Engineer: What is the target?

Analyst: It is an ArsR family transcriptional regulator from Neisseria, possibly just one domain of the protein.

Engineer: The target sequence is MMEDLFAKCNEAVAFLKLLANTNRLAVLCTLLDQRRNVTELAEMTGLPQAATSSQLALLREAGLVNCEVRHRERLYYIADGRVSETIQLLHMFFCVNDNNINDNISD

The starting design, a 73-residue minibinder, is SFSKKDQKILSIMDGMLEALAESGGDAKKAFEAFRRLMKENGITKKDVAKFFTKNPDILMEVVKRFVLIRMLN

Predicted structure:
């Protein structure tokens, strides 16, 4: 029987592996402040649209992002508060002139 | 070897992670502790950014501990 601690450690490792990719981290950072479609995400990250779609599919399968359909387009958003918190942590470490750290992680 | 400034940064990271653990995984309390400890130790955001740029293995360890504490609570 697997202990609950080991199950949570495995989940934490899987979560970290999802974030330990430059392309995925870039996509998630552009979603911190608003919902965006794949075209916007590709433009903001500099990734090809096909690569952006592949990253979004991986993140959606893992439950870290989700999408809503509005006016015949898919708008993606962060669906996991742990992602927002982790990215805010990194933002606090690296952004020296930034006052846009969202202290409100409500929802 | 770590300078005195670097040692302060390491202690600030430990204090932040302790606040996260003591609060039962409350990220807002951890961020508040981080900001307070930075001010108390005279450490700037530029100091932290330089430290983690020089020490990416330590950055990864701090992030791993943050996530693990958050998920175990």
């Amino acid at each position: 029987m697997m202990e609950d601690l080991f199950a949570k450690c495995n989940e934490a490792v899987a979560f970290l592996k999802l974030l330990a990719n430059t392309n995925r981290l870039a996509v998630l950072c552009t979603l911190l402040d608003q919902r965006r479609n794949v075209t916007e995400l590709a433009e903001m990250t500099g990734l090809p649209q096909a690569a952006t779609s592949s990253q979004l599919a991986l993140l959606r399968e893992a439950g870290l992002v989700n999408c809503e359909v509005r006016h015949r387009e898919r708008l993606y958003y962060i669906a996991d508060g742990r992602v927002s918190e982790t990215i805010q942590l990194l933002h606090m470490f690296f952004c020296v002139n930034d006052n846009n750290i969202n202290d409100n992680i409500s929802d | 070897s770590f300078s005195k400034k670097d040692q302060k940064i390491l202690s600030i990271m430990d204090g932040m992670l302790e606040a996260l653990a003591e609060s039962g995984g409350d990220a807002k309390k951890a961020f508040e502790a981080f900001r307070r400890l930075m001010k108390e130790n005279g450490i700037t955001k530029k100091d932290v950014a330089k430290f983690f740029t020089k020490n990416p293995d330590i950055l990864m360890e701090v992030v791993k501990r943050f996530v693990l504490i958050r998920m175990l609570n």

Where does it sit?

Analyst: Against two helical stretches of the target, L5 to L16 and G81 to F94, and the loop that follows. The surface is largely hydrophobic, with charged residues such as E11, R82 and E85. All structures and binding effects here are computed, and none is measured. Each candidate is compared with the parent sequence, the best design so far, and its mutations carry forward only if it replaces that parent.

Engineer: The first candidate has A49I and L59Y, in binder helices 3 and 4. Both original residues touch target F94, L59 also meets F93, and A49 has a backbone hydrogen bond to F93. What happens?

Analyst: It is far less likely to bind, by the model, and has no reliable placement. Larger side chains may crowd the target's rings, but either mutation could be responsible.

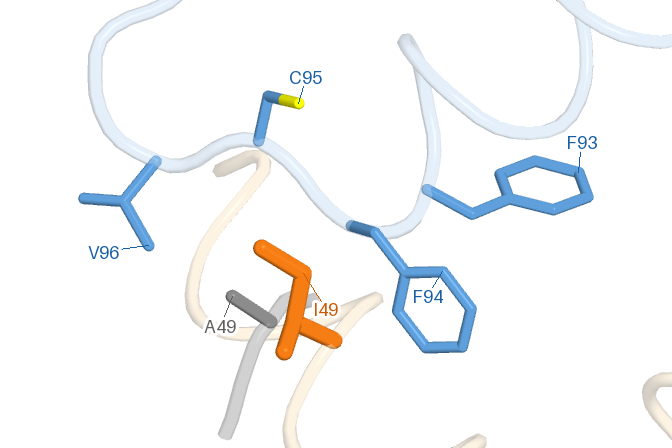
Binder A49I near target F93, F94, C95 and V96, with the old side chain gray, the new one orange and target residues blue. Dashes in these pictures mark polar contacts in a single prediction; a bond that most other predictions lack is treated as absent in the text.

Engineer: What about F34A, in helix 2, where the ring rests against target M92 and F93?

Analyst: That is predicted to weaken binding, and the complex becomes uncertain. A methyl group probably cannot fill the space the ring leaves.

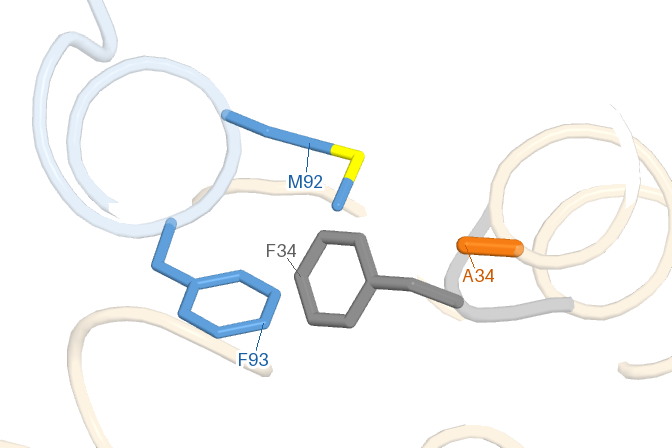
Binder F34A beside target M92 and F93.

Engineer: And K28Y with A49M? Binder K28, in helix 2, has no lasting target contact, while A49 meets F93 and F94.

Analyst: The modelled interaction is about the same. Y28 stays out of contact, and M49 keeps the backbone bond and F94 while reaching target V96. A flexible, longer side chain seems to fit there.

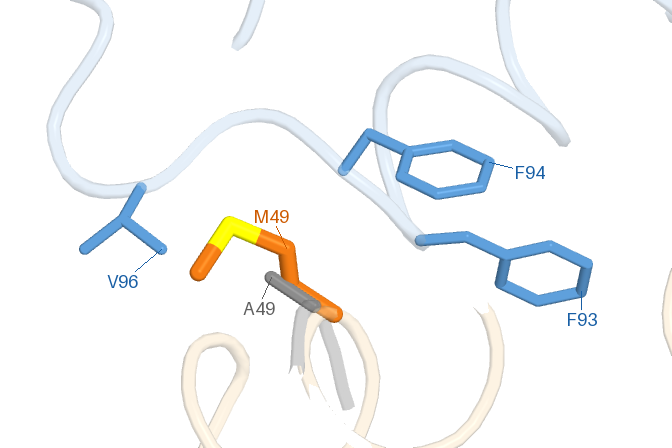
Binder A49M with target F93, F94 and V96.

Engineer: Next come F31Y and K45I. Binder F31, in helix 2, lies against target Q88, L89 and M92, and K45, in helix 3, against V96.

Analyst: Predicted binding hardly moves. Those contacts persist, and Y31 adds a hydrogen bond to the backbone of target E85, which may only repay the cost of taking its hydroxyl out of water.

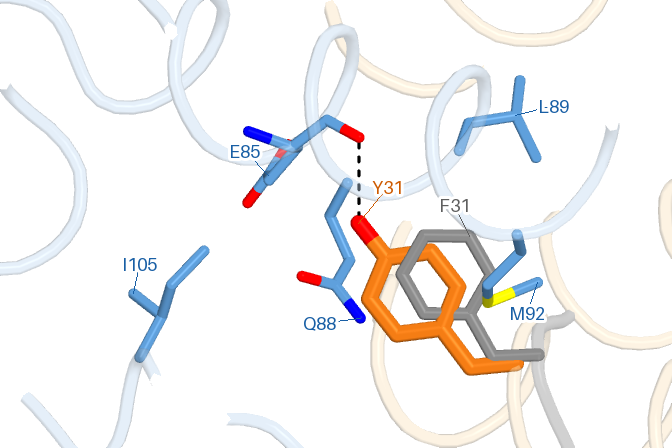
Binder F31Y among target E85, Q88, L89, M92 and I105.

Engineer: How does F34Y fare, at the ring touching target M92 and F93?

Analyst: The model finds it about as likely to bind. Tyrosine keeps both contacts, which suggests, alongside the alanine result, that the ring's bulk matters here.

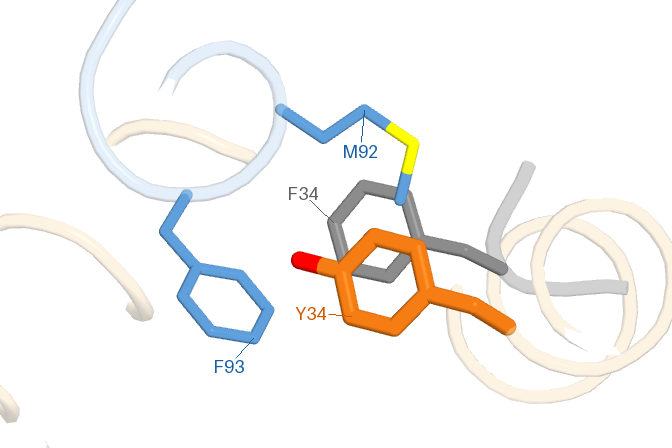
Binder F34Y next to target M92 and F93.

Engineer: V63L is in helix 4, where valine only grazes target L16, T86, L89 and L90. What does it do?

Analyst: The modelled interaction gets stronger, and this becomes the parent sequence. L63 settles against L16, L89 and L90, probably because its extra reach fills a hydrophobic gap. Binder L68 also gains target K8, while L72 loses L5.

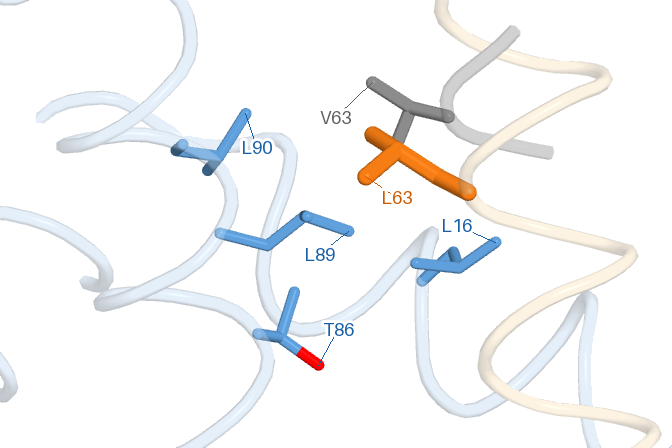
Binder V63L amid target L16, T86, L89 and L90.

Engineer: What of F34Q with V48A? Binder F34 covers target M92 and F93, and V48, in helix 3, also touches F93.

Analyst: The pair is predicted to weaken binding greatly, leaving no dependable arrangement of the chains. Both mutations remove hydrophobic surface around F93, a plausible cause, though their shares are unknown.

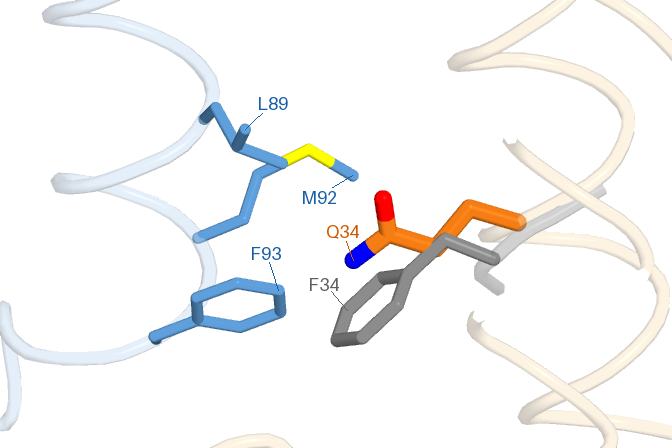
Binder F34Q near target L89, M92 and F93.

Engineer: Now M16Y and A49K. Binder M16, in helix 1, touches target L89, and A49 sits at F93 and F94.

Analyst: The modelled interaction gets weaker. Y16 still meets L89, and K49 keeps alanine's contacts and adds V96. However, binder F31 loses Q88 and L89, and L63 loses L89. The tyrosine may displace its neighbors, or the lysine's charge may suit this oily patch poorly.

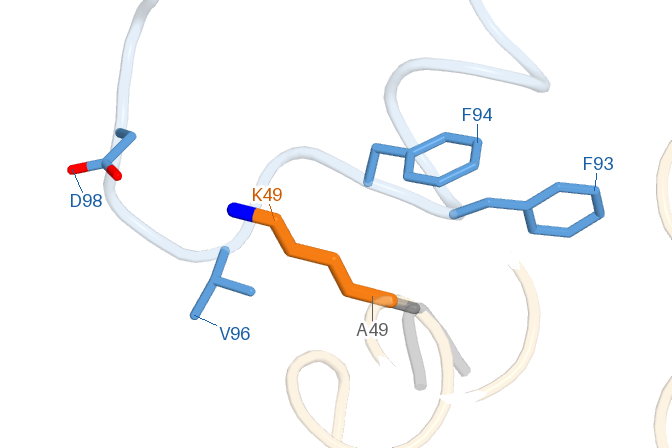
Binder A49K with target F93, F94, V96 and D98.

Engineer: And K45L with F52L, both in helix 3? In this parent, K45 brushes target M92, F93 and C95, while F52 lies against F93 and F94.

Analyst: By the model, that candidate is less likely to bind. L45 only skims M92 and F93, and L52 retains both rings, but binder A49 loses its backbone bond to F93. Replacing the aromatic side chain may reseat the helix, though neither mutation is isolated.

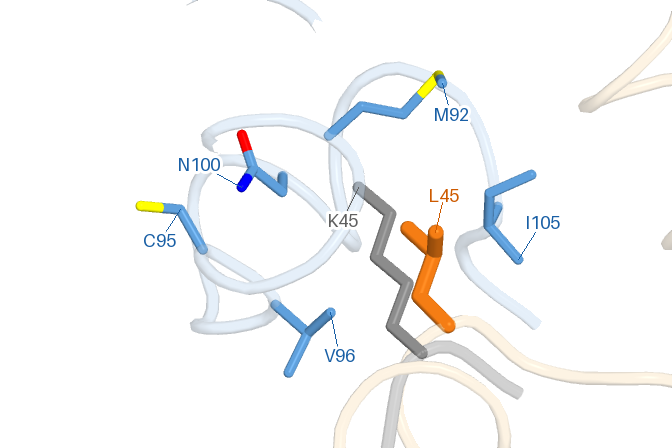
Binder K45L near target M92, C95, V96, N100 and I105.

Engineer: Does Q7R matter? That helix 1 glutamine has no persistent target contact.

Analyst: Predicted binding is essentially unchanged. Arginine finds no steady partner either, presumably because it is too far from the target.

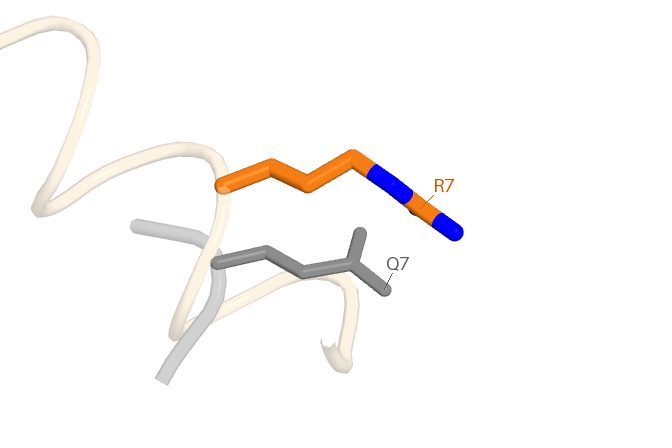
Binder Q7R, with no target residue close enough to draw.

Engineer: Then A27S and L68I? Binder A27, in helix 2, touches target E85, and L68, in helix 4, touches K8 and C9.

Analyst: The modelled interaction stays roughly level. S27 adds a hydrogen bond to E85, while I68 keeps C9 and trades K8 for A12. Both look like fairly even exchanges.

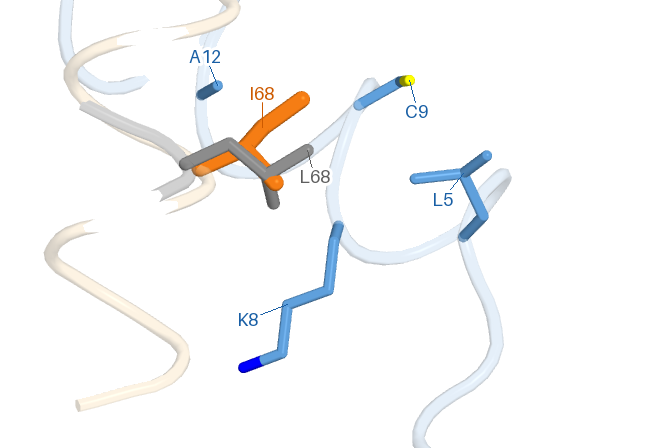
Binder L68I with target L5, K8, C9 and A12.

Engineer: What about F66Y, at the helix 4 ring contacting target E85 and L89?

Analyst: It leaves predicted binding about where it is. Y66 keeps both and hydrogen bonds to E85, while target L90 passes from binder L63 to L59. Water may serve that glutamate as well as the hydroxyl does.

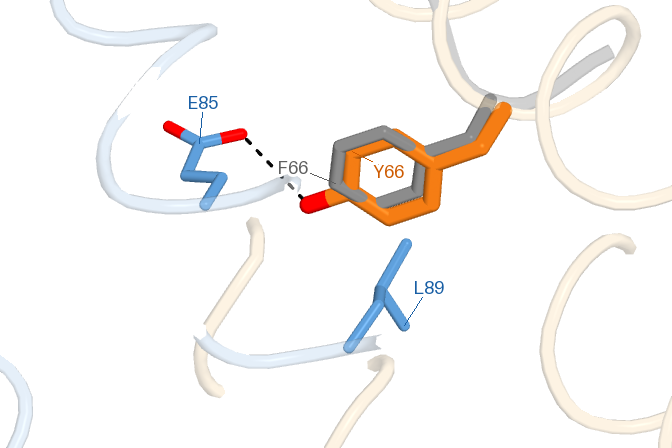
Binder F66Y beside target E85 and L89.

Engineer: Next are D26N and A27R. Binder D26 is a loop residue with no stable target contact, and A27 adjoins target E85.

Analyst: Together they are predicted to strengthen binding, giving a new parent sequence. N26 stays out of contact, while R27 forms a salt bridge with E85 and a hydrogen bond to Q88. Binder K45 gains M92 and L59 gains L90, but V67 loses L16, and F66 and R70 stop nestling against E85. The salt bridge could help, as could removing aspartate's charge near an acidic residue.

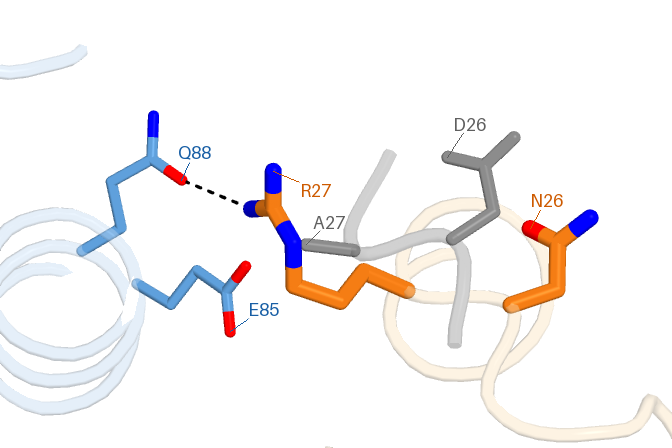
Binder A27R and D26N with target E85 and Q88.

Engineer: How about A49P? In this parent, the alanine just contacts target F94.

Analyst: The modelled interaction gets weaker. P49 still touches F94, and binder F66 and R70 regain E85 as K45 loses M92. The contacts offer no clear explanation, but proline lacks a backbone NH and may strain helix 3.

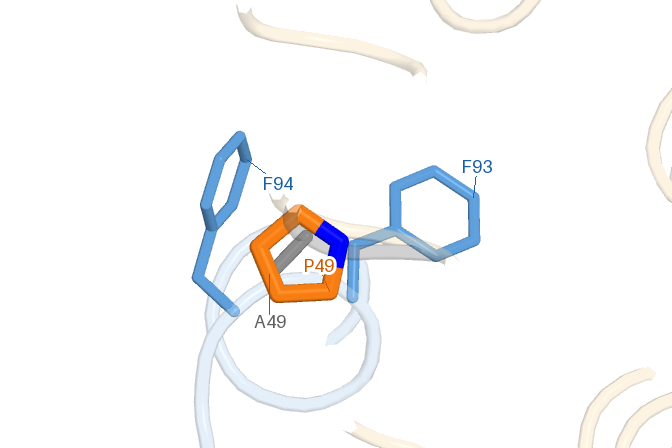
Binder A49P by target F93 and F94.

Engineer: And T53M with M71E? Binder T53, in helix 3, grazes target F94, while M71, in helix 4, lies among K8, E11, A12 and R82.

Analyst: This candidate is much less likely to bind, by the model, with no trustworthy complex. Glutamate may be partly buried close to E11 despite the nearby positive charges, or M53 may crowd F94.

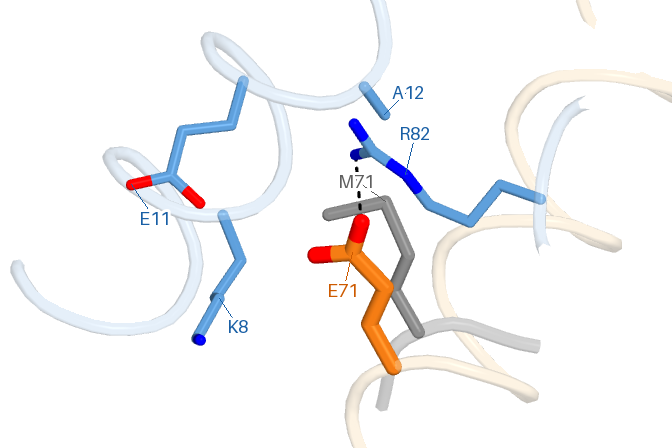
Binder M71E among target K8, E11, A12 and R82.

Engineer: What about L20Q with R27A? Binder L20, in helix 1, has no regular target contact, and R27 holds the salt bridge to E85 and the hydrogen bond to Q88.

Analyst: The pair is predicted to strengthen binding and becomes the parent sequence. Q20 makes no steady contact, and A27 simply touches E85. Binder F31 and F66 gain E85 and R35 gains M92, while K45 loses M92, L59 loses L90 and L63 loses L89. The arginine's bonds appear dispensable here. Q20 might alter how the helices settle, but the contacts do not explain the gain.

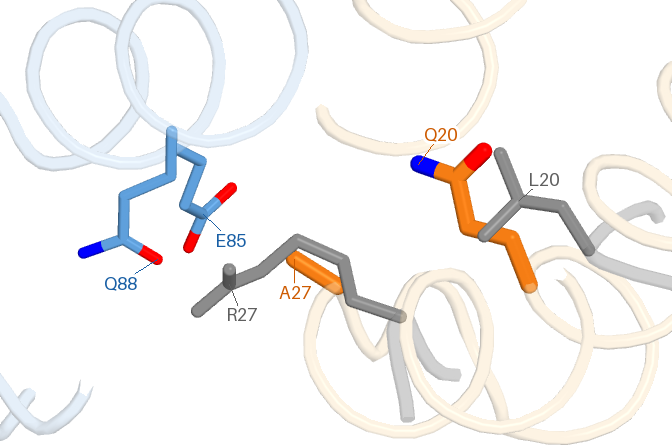
Binder R27A and L20Q with target E85 and Q88.

Engineer: Which design is best overall?

Analyst: That last one, carrying L20Q, D26N and V63L. It has a confidently modelled interface and is predicted to bind far more strongly than the start.

Its sequence is SFSKKDQKILSIMDGMLEAQAESGGNAKKAFEAFRRLMKENGITKKDVAKFFTKNPDILMEVLKRFVLIRMLN

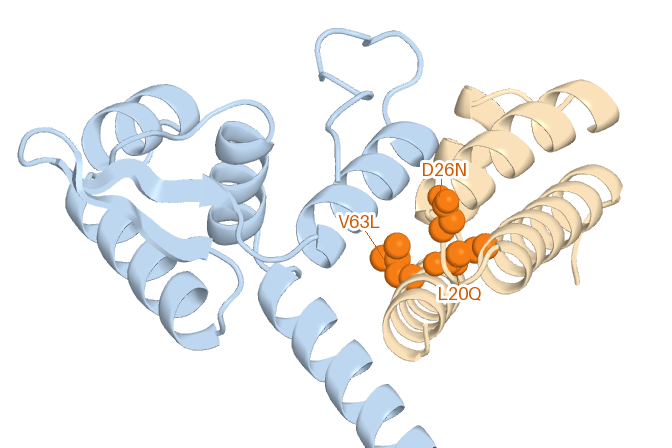
The final complex, with the target pale blue, the binder pale orange and side chains that differ from the start as orange spheres.

Engineer: So what does this target want from a binder?

Analyst: The predictions favor hydrophobic cover for target F93 and F94, supplied by binder M13, F34, V48, A49, F52, L59 and V62, with an aromatic ring at 34. They favor leucine over valine at 63, facing target L16 and L90. Binder F31 and F66 flank target L89, R70 pairs with E85, and V67, L68, M71 and L72 line the target's first helix. Polar, uncharged Q20 and N26 accompany the gains, though neither is isolated.

Extra hydrogen bonds to E85 bring no clear predicted benefit. The predictions argue against alanine at 34 and proline at 49. Less specifically, since these mutations come in pairs, they discourage stripping or crowding the side chains around F93 and F94, or putting a negative charge at 71.